# Side-chain swaps in a nanobody designed against a DtxR-type protein

The target was an HTH dtxR-type domain-containing protein from the Haloferacaceae, a family of salt-loving archaea. The site lay almost entirely on helices, where numerous glutamates were interspersed with nonpolar and other polar side chains.

Target sequence: MGQLPRYLVAICELERCHGSPVPTGSVATELGRSPSTTTEMIQRLEDEGLVVYERYAGVSLTPEGERKAAELTHTFETLCTFCRDILQLEDYEAEAMRLTGSVSPVVADRLEATLLE

Starting nanobody: QLQLVESGGGLVQAGGSLRLSCTASGSVSGMGWFRQGPGKEREFVAYIGVFLGSKYYADSVKGRFTISRDNAKNTLYLQMNSLKSEDTAVYYCAAERPYSPELDVWGKGTRVTVSS

Predicted starting complex, target first:
């Protein structure tokens, strides 16, 4: 999974804790990245319509950003279960992370419905 | 109908410990604990995300409370140590449904009373 989606999911999880908006410093700390890199990624997410960046206040998810974050999270969970329980991989979280972003929510839903129940 | 059922609340002396449990009746994604003290607004306590394996805590409980989750039992836990009178509250379990953009399922709560 690419770096930009990691920022989106981190903002979503931090929103559960901080409420909205989420301080950009908290995002940087969570991901172990510099403030400048973090701001650049947040601006890219804003350009895609996934967040609203408010200088000096923080970052908030848009409705589309929330939907996309939830989609990525569920796809990752489904792939973890598949890799662990069906494929019996030892490093199943790393494999699920590699697959997330390439496996569509439709495929993940079918895996869950047919194999993981 | 997806339900969250909390248990483990009760009366405890300051400095003591309690362990709260929350069992989900169906599939959930991220899960967390919130609390509402007498005359106060509901506040965040702890959250466990699924991505990156992250556990998040309110500053007031860091080092004293530990959130954990047993996926096989579909159960969320909150271990509360070194309890203070300020921790007196109704504790609520909350969860995200799969594909949900928010914490949209809430339990009825379990009462914790910390006496001096």

Structures and outcomes alike came from a predictive model, so they are presumably fair estimates, but none was measured. Residues are numbered sequentially along each chain, without an antibody numbering scheme. Each mutant of the nanobody was made from the best design so far and compared with it.

## 1. Val50 to Asn

Binder Val50 rested against target Thr73 and Glu77. The model suggested that swapping it for Asn left affinity far lower than before. The mutant could not be placed on the target with confidence and was dropped. A polar amide may have been a poor substitute for a compact nonpolar group here.

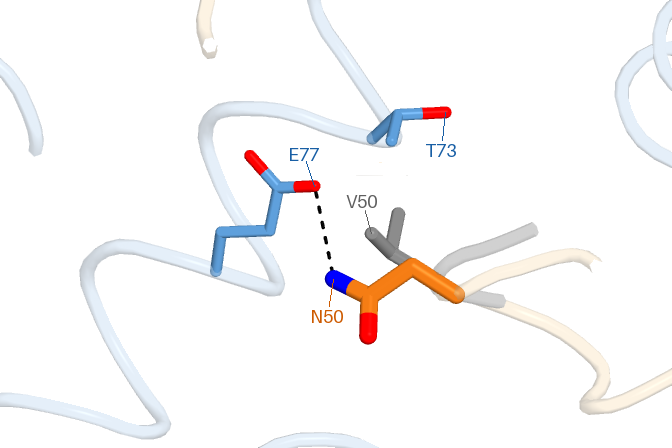
Val50 to Asn is shown with the old side chain in gray, the new one in orange, and target Thr73 and Glu77 in blue. These views use one predicted model apiece and draw its polar contacts as dashes; the text follows the consensus of the predictions, so the two can differ.

## 2. Tyr99 to Gly

Binder Tyr99 touched target Glu71, His74 and Asp109, and hydrogen-bonded to the last. Scoring the swap to Gly suggested essentially unchanged binding. Gly99 only grazed target Ala70 and His74, and several contacts elsewhere disappeared, although binder Leu52 reached target Ala10. The tyrosine apparently contributed less than its contacts implied. The starting design was retained.

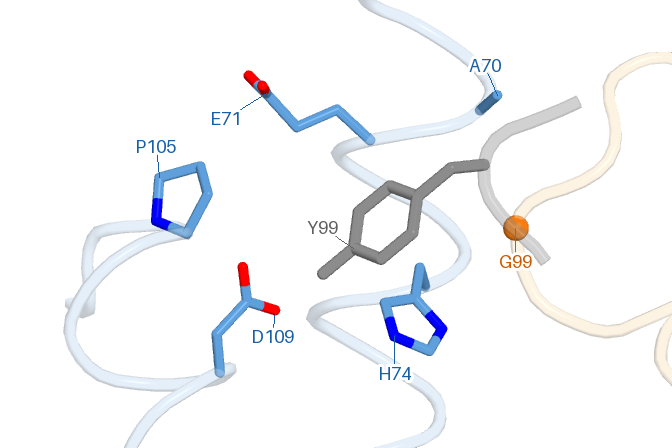
Tyr99 to Gly is shown near target Ala70, Glu71, His74 and Asp109.

## 3. Tyr99 to Ile

The same tyrosine, with its hydrogen bond to target Asp109, was next replaced by Ile. The predicted effect on binding was unfavorable, and Tyr99 stayed. Ile99 touched only target His74. Lost contacts did not explain the result, since glycine had been tolerated; the branched side chain may instead have constrained the loop.

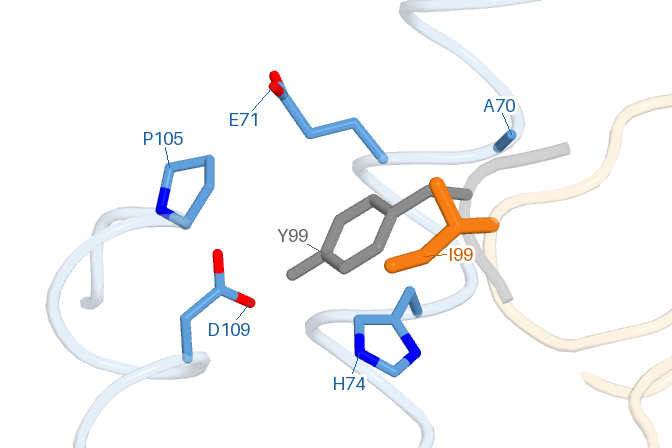
Tyr99 to Ile is shown near target Glu71, His74 and Asp109.

## 4. Pro101 to Arg

Binder Pro101 lay against target Glu66, with its backbone hydrogen-bonded to target Arg16. With Arg in its place, predicted binding moved downward. Arg101 formed a salt bridge with Glu66, but the backbone bond vanished, as did a hydrogen bond between binder Ser29 and target Glu77. The new charge pair probably did not repay the cost of accommodating a long side chain, and the swap was discarded.

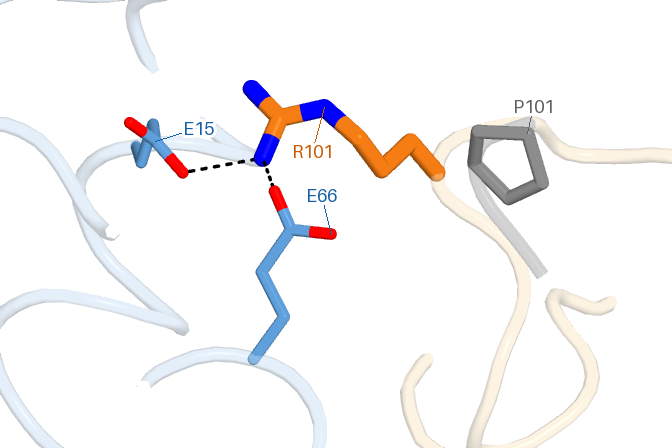
Pro101 to Arg is shown near target Glu15 and Glu66, with the old binder laid onto the new pose.

## 5. Val50 to Pro

Binder Val50, still beside target Thr73 and Glu77, was changed to Pro. The model suggested higher affinity, and this mutant became the best design so far. Pro50 met target Glu13 and Thr73, while binder Leu52 gained contacts with target Ala10 and Glu13, including a backbone hydrogen bond to the latter. Proline is compact and nonpolar like valine, and its rigid ring may also have held the loop in a useful shape.

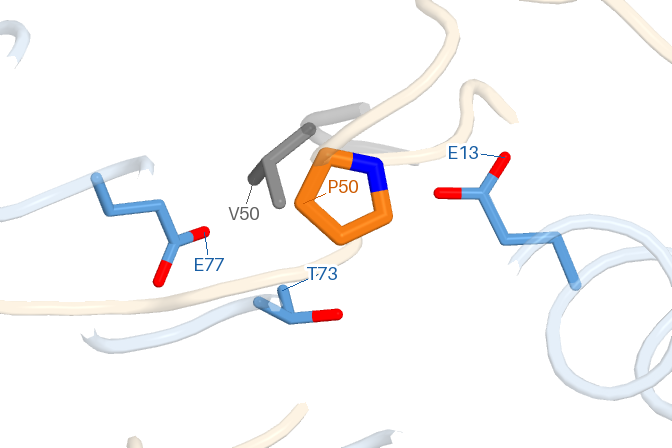
Val50 to Pro is shown with target Glu13, Thr73 and Glu77.

## 6. Phe51 to Ile

Binder Phe51 occupied a largely nonpolar pocket formed by target Met1, Val9, Leu72, Thr73, Phe76, Met97 and Thr100, and its backbone bonded to target Glu13. Scoring the swap to Ile suggested poorer binding, so Phe51 was kept. Ile51 remained in the pocket but lost Met1, Thr100 and the hydrogen bond. The smaller side chain probably filled the space less completely than the ring.

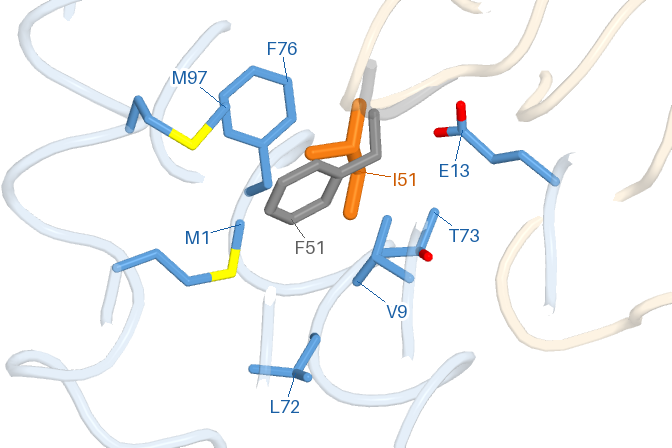
Phe51 to Ile is shown among target Met1, Val9, Leu72, Phe76 and Met97.

## 7. Tyr47 to Asp and Pro98 to Asn

Binder Tyr47 leaned on target Arg16 and Cys17, and binder Pro98 on target His74. The computed effect of swapping them for Asp and Asn, respectively, was strongly unfavorable. No reliable complex emerged, and neither swap was kept. Asp may have been repelled by the acidic surface, or losing proline may have loosened its loop, but the two effects could not be separated.

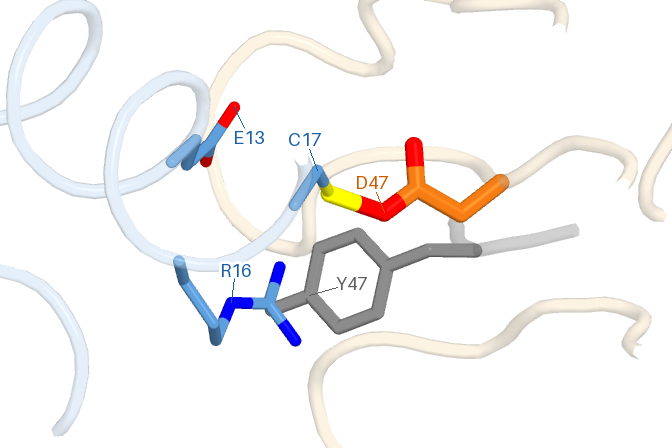
Tyr47 to Asp is shown with target Glu13, Arg16 and Cys17.

## 8. Pro50 to Leu and Leu52 to Gly

Binder Pro50 touched target Glu13 and Thr73, while binder Leu52 touched target Ala10, Glu13 and Glu30. With Leu at 50 and Gly at 52, predicted binding fell sharply. The position of the nanobody became uncertain, and the pair was set aside. Either swap could have made the loop more flexible, and leucine may also have been too large for position 50.

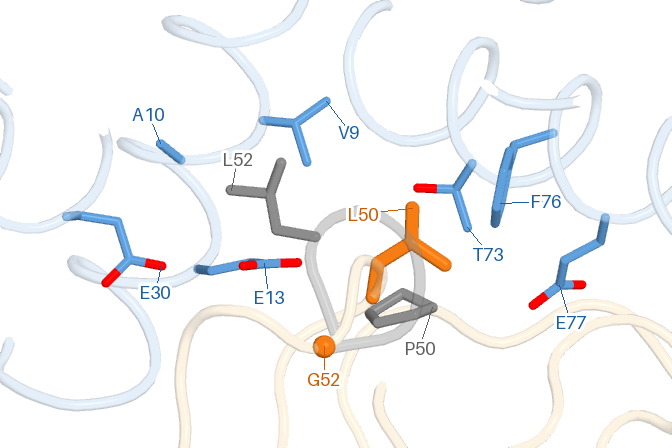
Pro50 to Leu and Leu52 to Gly are shown with target Ala10, Glu13, Glu30 and Thr73.

## 9. Pro101 to Thr

By this stage, binder Pro101 made only its backbone hydrogen bond to target Arg16. The model suggested that Thr left affinity about where it was. Thr101 preserved that bond and added contacts with target Cys12 and Ala70, which apparently brought little net benefit. The swap was not carried forward.

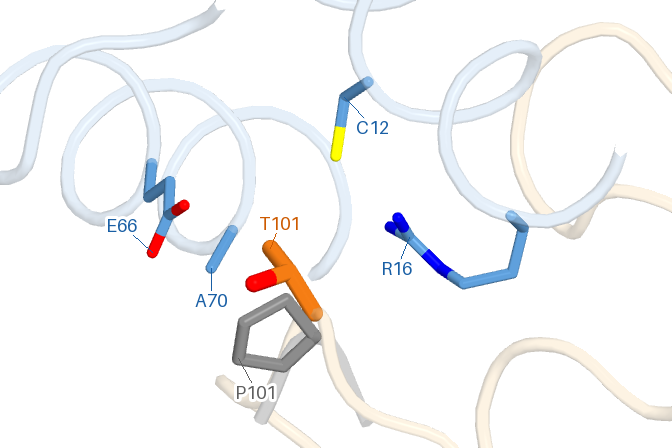
Pro101 to Thr is shown with target Cys12, Arg16, Glu66 and Ala70.

## 10. Pro101 to Ser

The same proline, bonded through its backbone to target Arg16, was then changed to Ser. Scoring this swap suggested better binding, and the mutant became the best design so far. Ser101 kept the bond and settled against target Glu66. A very small polar residue may have fitted this spot more easily than branched threonine or long arginine.

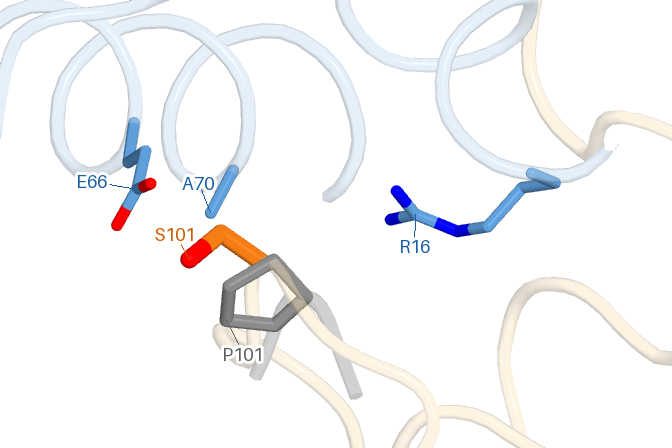
Pro101 to Ser is shown with target Arg16, Glu66 and Ala70.

## 11. Ser54 to Lys and Glu96 to Ala

Binder Ser54 hydrogen-bonded to target Glu30, and binder Glu96 formed a salt bridge with target Arg16. The predicted effect of introducing Lys54 and Ala96 together was favorable, and both were carried forward.

Lys54 formed a salt bridge with Glu30, whereas Ala96 scarcely reached Arg16. Binder Tyr47 gained hydrogen bonds to target Glu13 and Arg16, and binder Phe44 met target His18, although the backbones of binder Phe51 and Leu52 released Glu13. Both swaps made the nanobody's net charge more positive, which plausibly suited the acidic site, but neither could be credited alone.

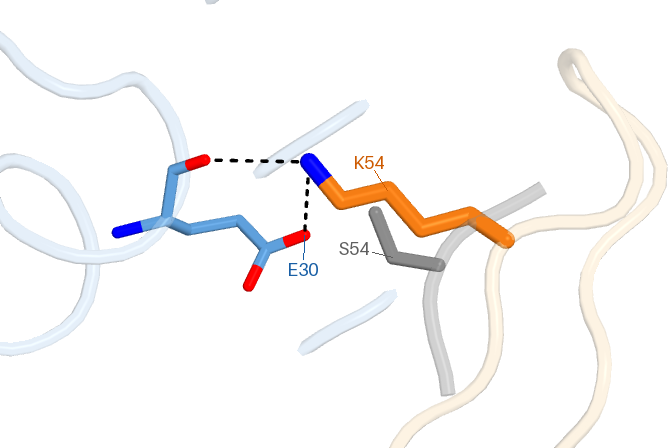
Ser54 to Lys is shown beside target Glu30.

## 12. Pro50 to Asn and Phe51 to Met

Binder Pro50 now rested on target Thr73 and Glu77, and binder Phe51 on target Met1, Val9, Thr73, Phe76 and Met97. With Asn and Met in their places, computed binding moved downward, and the pair was dropped. Asn50 hydrogen-bonded to Glu77 while binder Ser29 lost its own bond to it. Met51 stayed in the pocket, but neither new residue touched Thr73. Either swap might have been responsible, given the earlier results with Asn50 and Ile51.

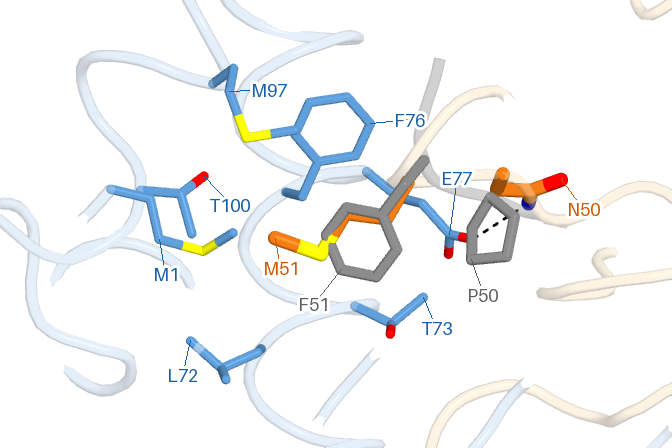
Pro50 to Asn and Phe51 to Met are shown with target Thr73, Phe76, Glu77 and Met97.

## 13. Leu52 to His

In the best design so far, binder Leu52 lay against target Glu93 and Met97. The model suggested that His left affinity roughly unchanged. His52 touched the same two residues, so its small polar ring seemed to offer nothing extra. Leucine was retained.

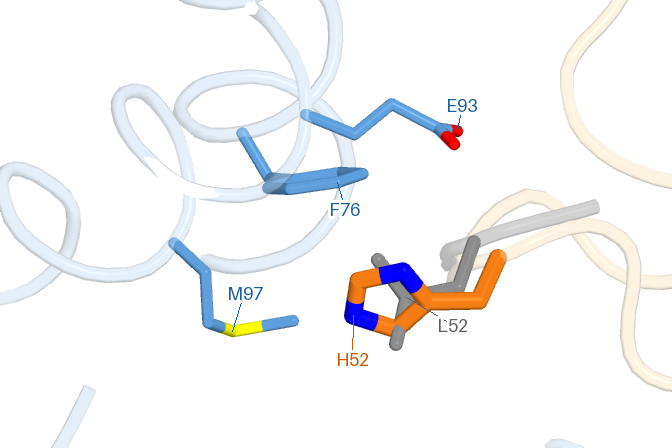
Leu52 to His is shown with target Phe76, Glu93 and Met97.

## 14. Leu52 to Phe

Binder Leu52, still against target Glu93 and Met97, was next replaced by Phe. Scoring suggested better binding, making this mutant the best design so far. Phe52 kept both contacts, reached target Ala94 and formed a backbone hydrogen bond to Glu93. Its broad nonpolar ring probably covered this patch more fully than leucine or histidine.

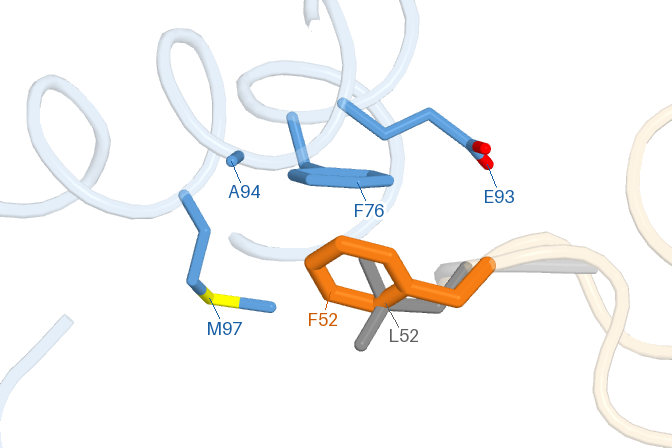
Leu52 to Phe is shown with target Phe76, Glu93, Ala94 and Met97.

## 15. Pro50 to Tyr

Binder Pro50 sat among target Glu13, Thr73 and Glu77. The modelled effect of Tyr was strongly unfavorable, and proline stayed. Tyr50 touched only Glu77, and hydrogen bonds from binder Ser29, Tyr47 and Phe52 to target Glu77, Glu13 and Glu93, respectively, were lost. The bulky ring likely shifted the interface from a position suited to compact residues.

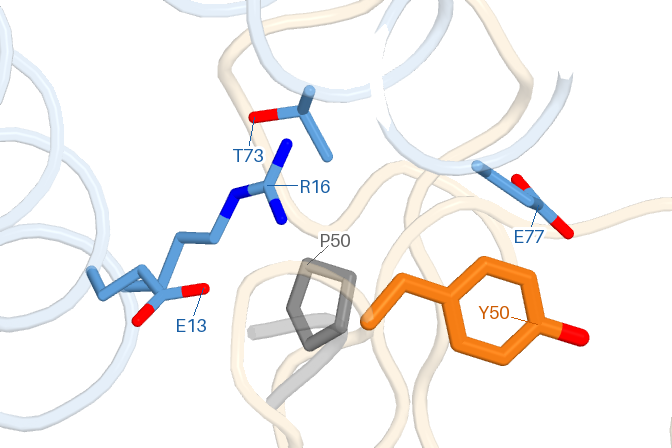
Pro50 to Tyr is shown with target Glu13, Arg16, Thr73 and Glu77.

## 16. Ser29 to Arg

Binder Ser29 hydrogen-bonded to target Glu77. On its replacement by Arg, predicted binding dropped steeply, and the swap was rejected. Arg29 touched Glu77, hydrogen-bonded to target His74 and formed a salt bridge with target Glu112. However, binder Tyr47 and Pro50 lost interactions with target Glu13, and binder Phe52 lost its bond to target Glu93. Making room for arginine may have disturbed more than its charge could repay.

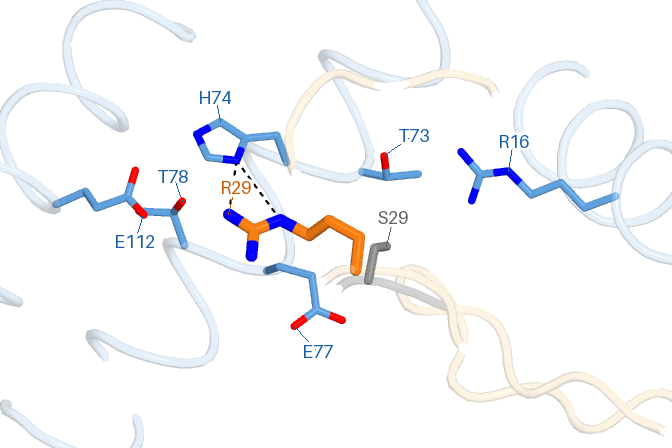
Ser29 to Arg is shown with target His74, Glu77 and Glu112.

## 17. Ala96 to Tyr

Binder Ala96 made only glancing contact with target Arg16. The model suggested that Tyr left affinity far lower, so alanine was kept. Tyr96 pressed against Arg16, but binder Phe44 parted from target Cys17 and His18, and binder Tyr47 lost its bond to target Glu13. The large ring may have wedged this side of the interface open.

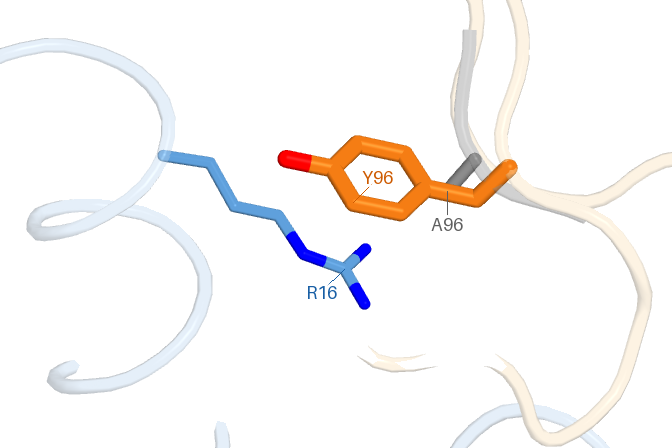
Ala96 to Tyr is shown beside target Arg16.

## The best design and the preferences of the site

The best design overall was mutant 14, which was predicted to bind far better than the starting nanobody and gave a confidently modelled interface. It carried Val50 to Pro, Leu52 to Phe, Ser54 to Lys, Glu96 to Ala and Pro101 to Ser.

Final nanobody: QLQLVESGGGLVQAGGSLRLSCTASGSVSGMGWFRQGPGKEREFVAYIGPFFGKKYYADSVKGRFTISRDNAKNTLYLQMNSLKSEDTAVYYCAAARPYSSELDVWGKGTRVTVSS

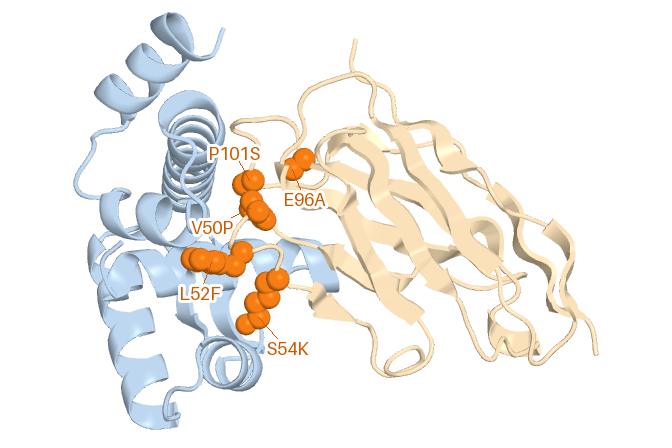
The final complex is shown with the target in pale blue, the binder in pale orange, and side chains that differ from the start as orange spheres.

The predictions favored a nonpolar core at binder positions 50 to 52: a compact, rigid proline against target Thr73, a phenylalanine in the pocket around target Val9, Phe76 and Met97, and a second phenylalanine over target Glu93 and Ala94. Beside this core, binder Phe44, Tyr47 and Tyr56 covered the target helix from Glu13 to His18, although none was varied alone. Small polar serines were preferred at binder positions 29 and 101, facing target Glu77 and Arg16. Binder Lys54, opposite target Glu30, was favored in combination with a small alanine at binder position 96. Binder Tyr99 could give way to glycine with little predicted change, but not to isoleucine.

The predictions argued against bulky or polar residues at binder position 50, loss of the aromatic ring at 51, a large ring at 96, and arginine at 29 or 101. Even on this acidic surface, a new salt bridge did not ensure better predicted binding, and the fit of each side chain with the surrounding interface appeared to matter more.